# Nanobody mutations against the Rhs element Vgr protein, one mutant at a time

The target is the Rhs element Vgr protein from Cytophagales; the sequence shown may be one domain of it.

Target sequence: MEVGPGSTLILSEQAKKKPALYIGPGAQLVVKKGGTLELQPHTKVTIAGQLIVEEGAHFDRSPLAEVQQLGTDKLRAK

Starting nanobody sequence: QVQLVESGGGLVQVGGSLRLSCVVSGSFFSVSRMGWYRQAPGKRREMVADITSRGRTNYAGSVKGRFTISRDNAKKTSYLQMNNVKPEDTGVYYCRLNTISGYWGQGTQVTVSS

Structure prediction before any mutation:
Amino acid sequence: MEVGPGSTLILSEQAKKKPALYIGPGAQLVVKKGGTLELQPHTKVTIAGQLIVEEGAHFDRSPLAEVQQLGTDKLRAK
Amino acid sequence: QVQLVESGGGLVQVGGSLRLSCVVSGSFFSVSRMGWYRQAPGKRREMVADITSRGRTNYAGSVKGRFTISRDNAKKTSYLQMNNVKPEDTGVYYCRLNTISGYWGQGTQVTVSS
């Protein structure tokens, strides 16, 4: 799954504390250069696979967002 | 390794102005949200302002209209322009880079005197 150049994925709080995004084992989300991943306040994201943020990609996490890492936690450049 | 270095703190008179800078150094790969926080003696660290990777700003109510956050992505720098300062603005000001792990600077002291 990719967030490509010029694209923005905005994640917001879900009911019952459900994650707005779950990246399962062996799965990945790639935010490519020029793409944006935005986490609104109180958003939960659970990462059991990989979240890959390329060099020049935009990552806008609210300080009130919760990111739970169960797997790889590295930001990567290609 | 990512390091954040704040500068520009010091003594300022009530009603005066001060500009804080935060320079990010080291290797990092994303353009991320940056923010300024402060901690007064005996109080919890509180958000003052933040700015998204593309420049959208947010402010605490107590500083809105008086403080301005900005950034220069080419210089990996965030600025906090503090105008019309008040005694309650006294404290240690911290820069934050909001990556997955998050990074804090060492803090710079701002003291507002009458």

Every structure and every binding outcome below is a computed prediction, not a laboratory measurement. Residues are numbered sequentially along each chain.

## 1. S30N, R33W and S53A

Following S30N, R33W and S53A, the target is predicted to be bound worse than by the parent sequence, which stays as it is. In the parent sequence, S30 and R33 sit in CDR1 and S53 in CDR2. S30 rests against target V53. R33 hydrogen-bonds through its backbone to F59 and D60 and touches S62. S53 hydrogen-bonds to H58 and D60. The model can't place the mutant reliably, so its new contacts are unknown. Alanine has no hydroxyl, which may cost some of the bonding at H58 and D60, but the three mutations can't be separated.

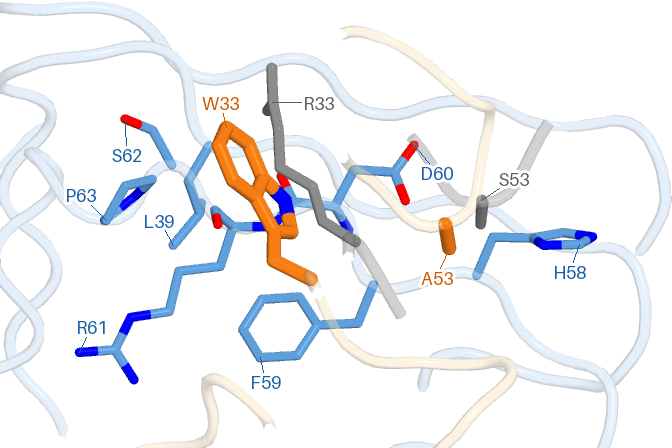
Close-up of R33W and S53A near target residues H58, D60 and S62, with the old side chains in gray, the new ones in orange and the target's residues in blue. Each close-up shows one of several predicted models, with close polar atoms joined by dashes; a bond that most other predictions lack is treated as absent in the text.

## 2. I100N

On this prediction, I100N would make binding weaker, and the parent sequence is kept. I100, in CDR3, nestles among target residues L51, F59, V67 and L75, while its backbone hydrogen-bonds to R61. The mutant has no dependable modelled position. Here a single mutation carries the whole result, and the likely reason is polarity: asparagine puts a polar group where the target offers mostly greasy surface.

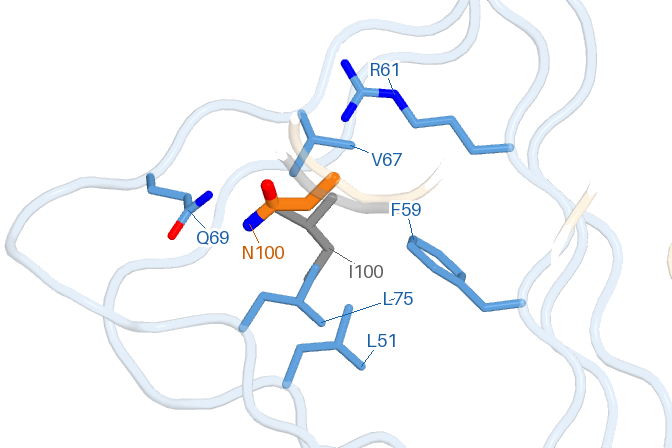
Close-up of I100N near target residues L51, F59, V67 and L75.

## 3. S53Q, R54N and I100L

The likely effect of S53Q, R54N and I100L together is that predicted binding gets weaker, so none is carried forward. In the parent sequence, S53 bonds to target H58 and D60, and R54 reaches the backbone of G34 and the side chain of T36 while lying against H58. I100 fills the greasy patch described above. No trustworthy arrangement emerges for the mutant. Asparagine is shorter than arginine and uncharged, so it may not span the same distance. Leucine stays greasy, and this mutant can't show whether it is at fault.

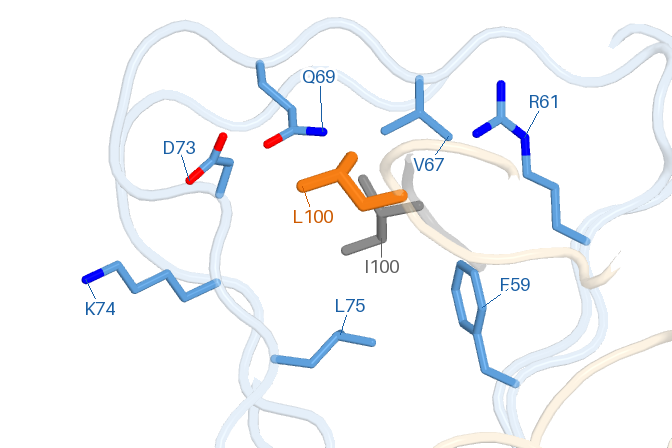
Close-up of I100L, laid onto the earlier design's pose, near target residues F59, V67 and L75.

## 4. V31Q and R33D

Relative to the parent sequence, the V31Q and R33D mutant is predicted to bind worse, and it is dropped. Both positions are in CDR1. V31 pairs backbone to backbone with target A57 and F59 and touches H58. R33 pairs in the same way with F59, and its backbone also bonds to D60. The model loses confidence in where the mutant sits. Aspartate at 33 brings a negative charge towards the negative D60, so repulsion is a plausible cause, though V31Q may contribute too.

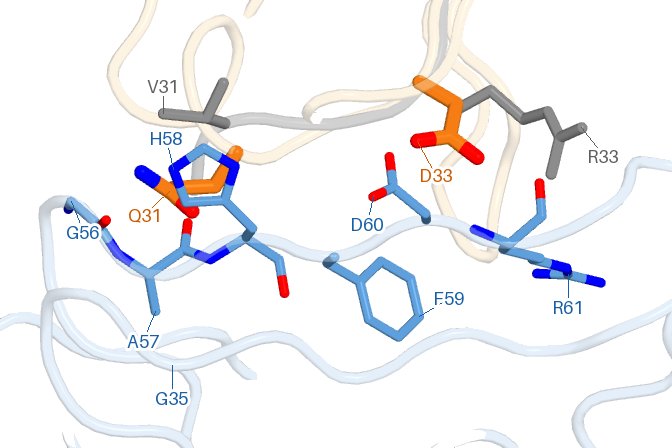
Close-up of V31Q and R33D, laid onto the earlier design's pose, near target residues A57, H58, F59 and D60.

## 5. F29W, T52R and T99I

F29W, T52R and T99I — predicted call: worse. The parent sequence stands. F29 in CDR1 touches target E55 and A77 and pairs with the backbone of G56. T52 in CDR2 lies against D60, and T99 in CDR3 only grazes F59 and R61. The mutant's own contacts can't be read with confidence. An arginine near D60 might look attractive on charge alone, so the contacts don't explain this result, and no single mutation can be blamed.

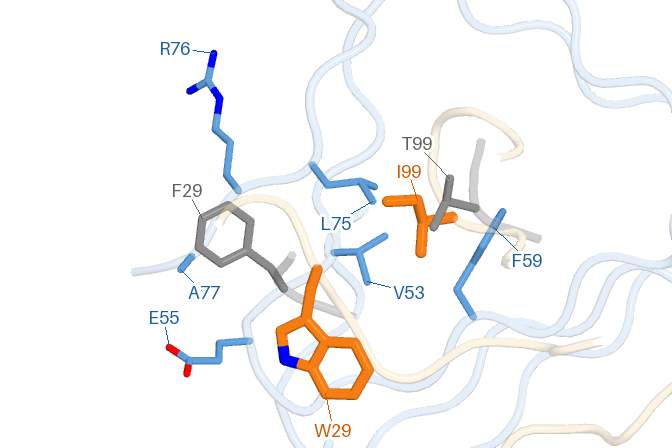
Close-up of F29W and T99I, laid onto the earlier design's pose, near target residues E55, F59 and A77.

## 6. F29S, V31N and R56T

Following F29S, V31N and R56T, the target is predicted to be bound worse than by the parent sequence, which remains in place. F29 touches target E55 and A77, and V31 touches H58; both also pair through their backbones with the target's backbone. R56, in CDR2, forms a salt bridge with E38. The model settles on no firm position for the mutant. Threonine has no charge to offer E38, so losing the salt bridge may be part of the cost, alongside whatever the two CDR1 mutations do.

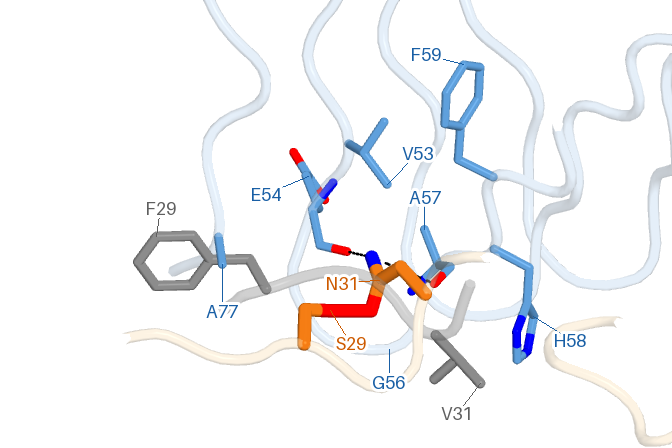
Close-up of F29S and V31N near target residues G56, A57, H58, F59 and A77.

## 7. R33H and R56Y

On this prediction, R33H and R56Y would make binding weaker, and neither is kept. R33 lies against target S62 and bonds through its backbone to F59 and D60, while R56 holds E38 in a salt bridge. Where the new side chains end up is uncertain. Tyrosine can't replace arginine's positive charge opposite E38, which may account for part of the loss. How much R33H adds is unknown.

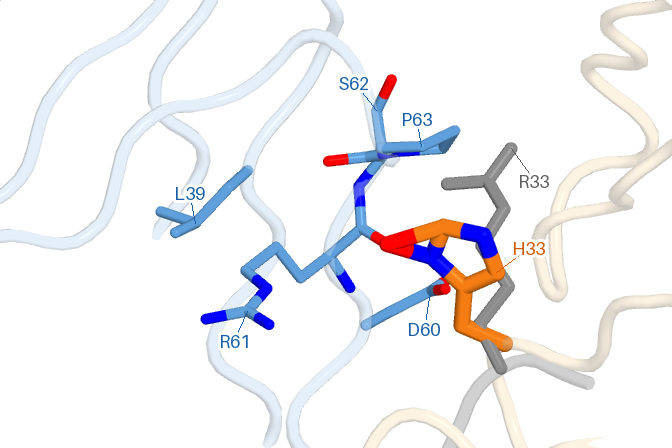
Close-up of R33H near target residues D60, R61 and S62.

## 8. N98Y

The likely effect of N98Y is that predicted binding gets weaker, so asparagine stays. N98 is in CDR3, near target F59 and R61 but with only glancing contact in the parent sequence. The mutant comes back without a reliable placement. Tyrosine is much larger than asparagine, and the extra bulk may be hard to fit here. With so little contact to begin with, that remains a tentative reading.

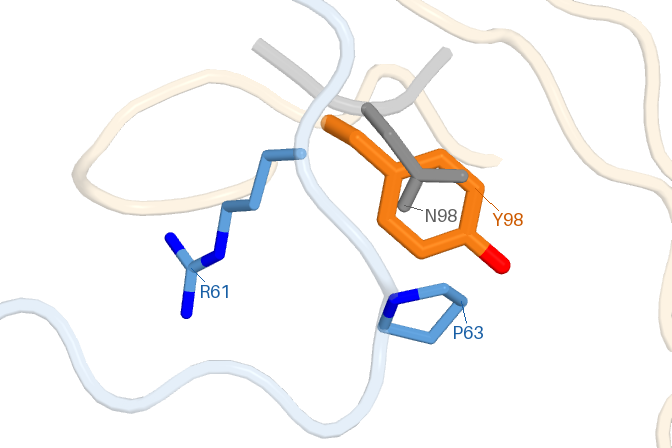
Close-up of N98Y near target residues R61 and P63.

## 9. N98E

Relative to the parent sequence, the N98E mutant is predicted to bind worse, and it isn't carried forward. The position is the same one, lightly touching target F59 and R61. Glutamate brings a negative charge close to the positive R61, which might be expected to help, yet the model finds no convincing arrangement. Attraction between charges therefore doesn't explain the outcome. Glutamate is also longer than asparagine, and that added length may be the difficulty.

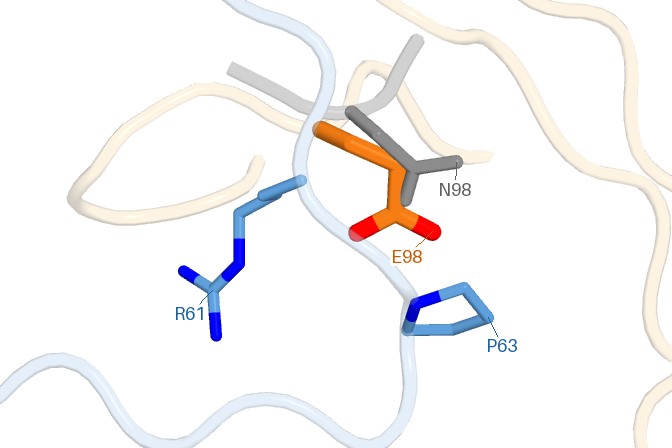
Close-up of N98E near target residues R61 and P63.

## 10. R54K and N98S

R54K and N98S — predicted call: worse. Both are dropped. R54, in CDR2, bonds to the backbone of target G34 and to T36 and lies against H58; N98 skims F59 and R61. The mutant's contacts can't be determined with confidence. Lysine keeps arginine's positive charge but has fewer groups for hydrogen bonding, so it may not hold both G34 and T36. N98S could equally be responsible.

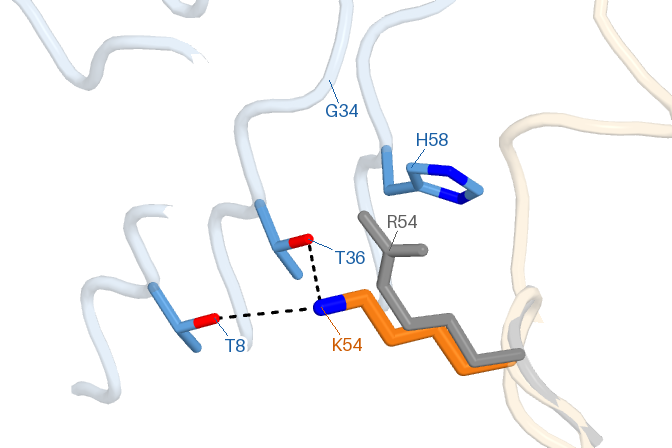
Close-up of R54K near target residues G34, T36 and H58.

## 11. F29V and S32D

Following F29V and S32D, the target is predicted to be bound worse than by the parent sequence, which is retained. F29 touches target E55 and A77 and pairs with the backbone of G56. Its CDR1 neighbor S32 uses its side chain to hydrogen-bond to the backbone of F59. The model can't say with any assurance what replaces these contacts. Valine is smaller than phenylalanine and may cover less of E55 and A77, but S32D changes at the same time.

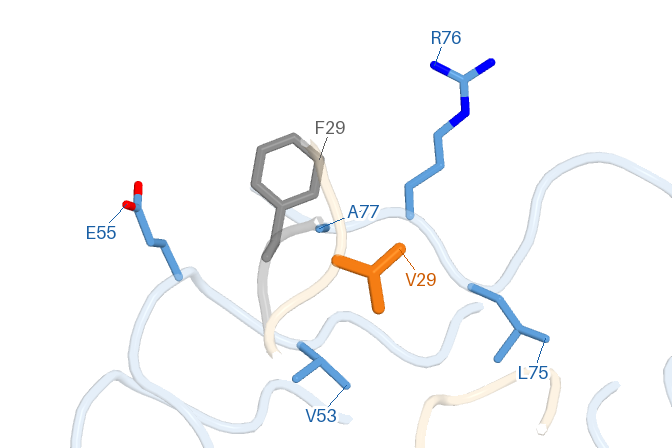
Close-up of F29V near target residues E55 and A77.

## 12. V31Y and S32L

On this prediction, V31Y and S32L would make binding stronger, and the mutant becomes the new parent sequence. Y31 keeps the backbone pairing with target A57 and F59, still touches H58, and now covers G56 as well. L32 trades the serine's hydrogen bond for greasy contact with F59. Elsewhere, R33 gains contact with D60 and the backbone of T99 bonds to R61, but I100 loses L51 and the binder's R96 comes close to the like-charged R61. The larger aromatic ring at 31 probably helps by covering more surface, though the two mutations aren't tested apart.

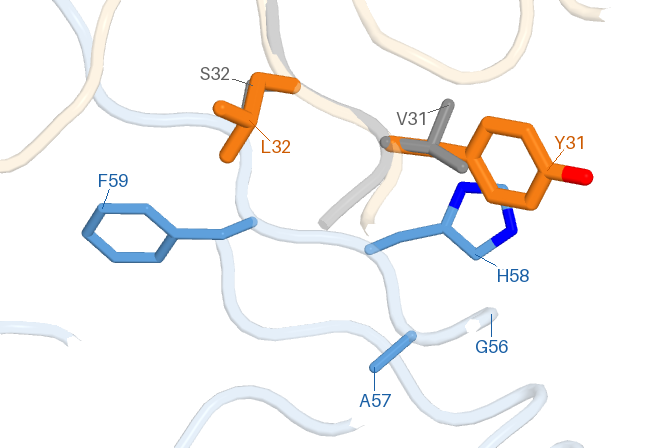
Close-up of V31Y and S32L near target residues G56, A57, H58 and F59.

## 13. T52W

The likely effect of T52W is that predicted binding gets much weaker, so threonine stays in the parent sequence. T52, in CDR2, makes a modest contact with target D60. The tryptophan mutant has no position the model can stand behind. Tryptophan is far larger than threonine, so crowding is a reasonable suspicion.

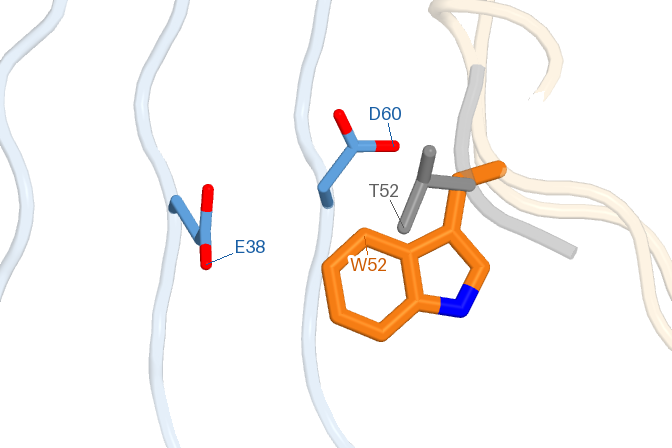
Close-up of T52W near target residues E38 and D60.

## 14. R33I

Relative to the parent sequence, the R33I mutant is predicted to bind far worse, and arginine is kept. R33 now pairs backbone to backbone with target F59 and lies against D60 and S62. The model offers no secure picture of isoleucine in its place. Isoleucine gives up a positive charge beside the negative D60, which may matter in this parent sequence.

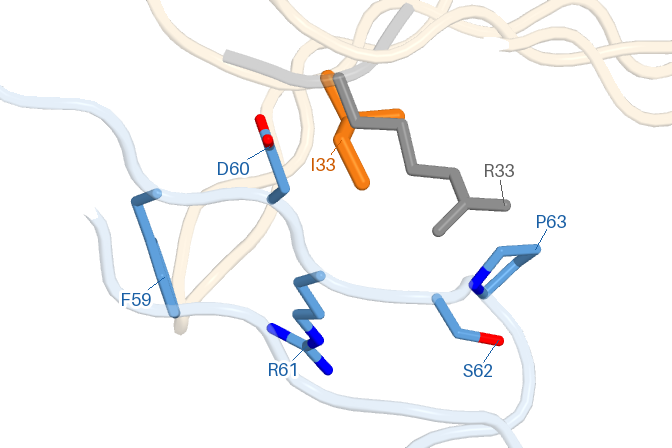
Close-up of R33I near target residues F59, D60 and S62.

## 15. T52W and N98D

T52W and N98D — predicted call: worse. The parent sequence is unchanged. T52 touches target D60, and N98 now uses its side chain to hydrogen-bond to the backbone of R61. Neither new side chain can be placed with confidence. T52W was also predicted to weaken binding by itself in this parent sequence, so its bulk may again be a problem. The effect of N98D can't be read from this pair.

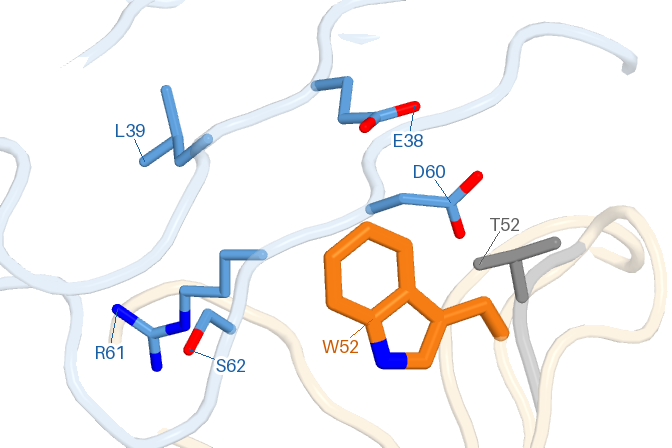
Close-up of T52W near target residues E38, D60 and S62.

## 16. L32S, R33I and T52W

Following L32S, R33I and T52W, the target is predicted to be bound better than by the parent sequence, so all three mutations are carried forward. S32 restores the side-chain hydrogen bond to the backbone of target F59. I33 bonds through its backbone to D60 and touches D60 and R61. W52 spreads over E38, D60 and S62, and I100 regains L51. In exchange, R54 loses its bond to G34 and T99 its bond to R61, while R96 is no longer close to R61. The broad tryptophan surface may supply much of the gain. R33I and T52W were each predicted to be much worse alone when L32 was present, so the combination matters, though which pairing rescues them isn't shown.

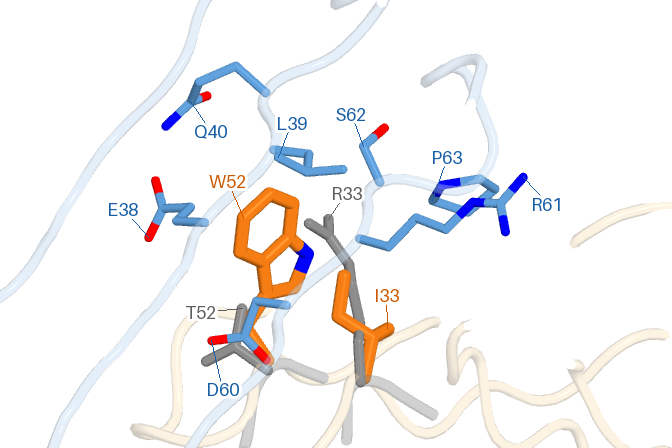
Close-up of R33I and T52W near target residues E38, D60, R61 and S62.

## 17. R56Y

On this prediction, R56Y would make binding weaker, and arginine is kept. In the parent sequence, R56 forms a salt bridge with target E38. Y56 is left with only a passing contact to the same residue. This mutant tests the change alone, and the simplest inference is that tyrosine, uncharged, can't make up for the lost attraction to E38.

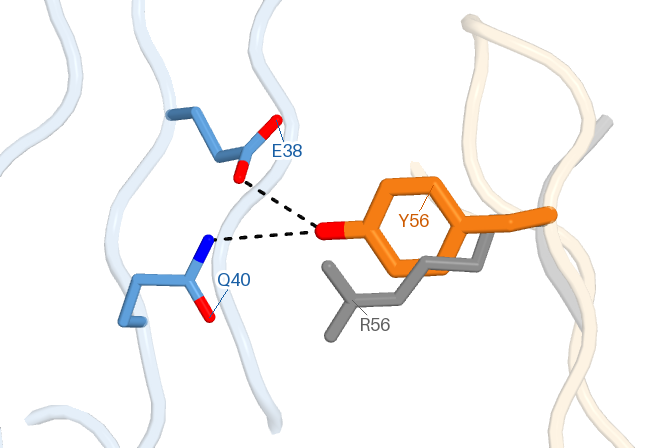
Close-up of R56Y near target residues E38 and Q40.

## 18. F28Y, F29Q and I33A

The likely effect of F28Y, F29Q and I33A is that predicted binding gets weaker, so none is kept. Y28 loses F28's contact with target A77. Q29 actually gains, touching E55 and pairing with the backbone of G56. A33 keeps its backbone bond to D60 but no longer covers D60 and R61. W52 picks up R61, while N98 loses its bond there. Alanine's smaller side chain may explain part of the loss, but the three mutations arrive together.

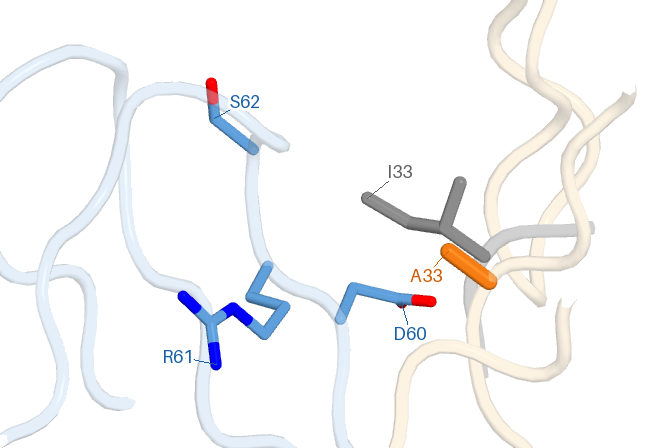
Close-up of I33A near target residues D60, R61 and S62.

## 19. N98D

Relative to the parent sequence, the N98D mutant is predicted to bind far better, and it becomes the new parent sequence. N98 hydrogen-bonds to the backbone of target R61; D98 gives that up and only brushes F59, R61 and P63. Elsewhere, F28 gains V53 and E54, and I100 trades L51 and F59 for A77. These contacts don't account for so large a predicted gain. A negative charge near R61 is appealing, but N98E carried one too and was predicted to bind worse in the starting sequence.

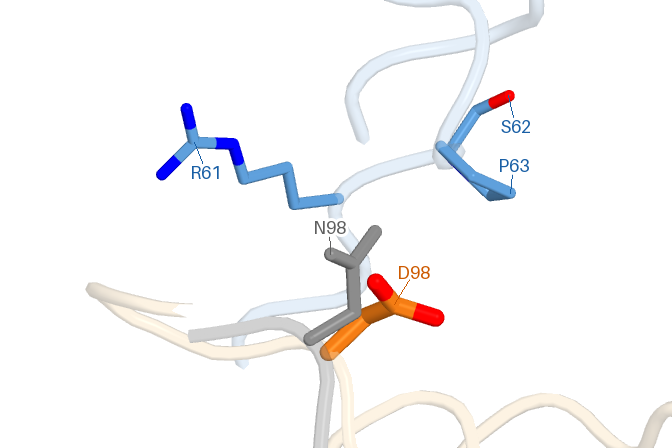
Close-up of N98D near target residues R61, S62 and P63.

## The final design

The last mutant is the overall best, predicted to bind far better than the starting sequence. It differs by V31Y, R33I, T52W and N98D, and the model is confident in its interface.

Final nanobody sequence: QVQLVESGGGLVQVGGSLRLSCVVSGSFFSYSIMGWYRQAPGKRREMVADIWSRGRTNYAGSVKGRFTISRDNAKKTSYLQMNNVKPEDTGVYYCRLDTISGYWGQGTQVTVSS

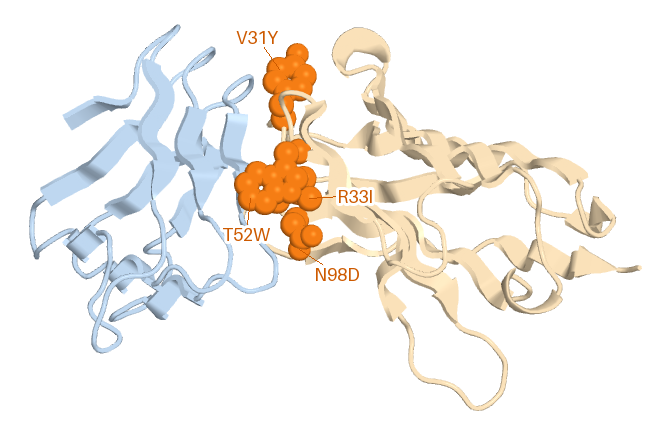
The whole final complex, with the target in pale blue, the binder in pale orange and the side chains that differ from the start as orange spheres.

## What this target wants from a binder

The predictions favor a greasy residue at binder position 100, facing target V53, L75 and A77 in the final model. Isoleucine serves well, and polar asparagine alone is predicted to weaken binding. Leucine remains unsettled because it was tried only in company.

In CDR1, the predictions favor Y31, lying over G56 and H58 while its backbone pairs with A57 and F59. Its benefit was never isolated from S32L, but serine later returned at 32 in a better-predicted mutant. Phenylalanine at 28 and 29 looks worth keeping, with the caution that every replacement there came with other mutations.

Positions 33 and 52 are best treated together. I33 and W52 cover D60 and its neighbors in the final design, alongside S32, yet each was predicted to be far worse alone beside L32. An aspartate at 33 is best avoided so close to D60, although it was tested only with V31Q.

At 56, the predictions favor arginine. It faces E38 in the earlier models and hydrogen-bonds to Q40 in the final one, and tyrosine alone is predicted to be worse. S53, which bonds to H58 and D60, also seems worth keeping, though its replacements were never tested alone.

Position 98 depends on its surroundings. Aspartate is strongly favored in the final setting, but it didn't rescue T52W earlier, and the larger tyrosine and glutamate were both predicted to be worse in the starting sequence. The broader lesson is to retest a mutation when its neighbors change.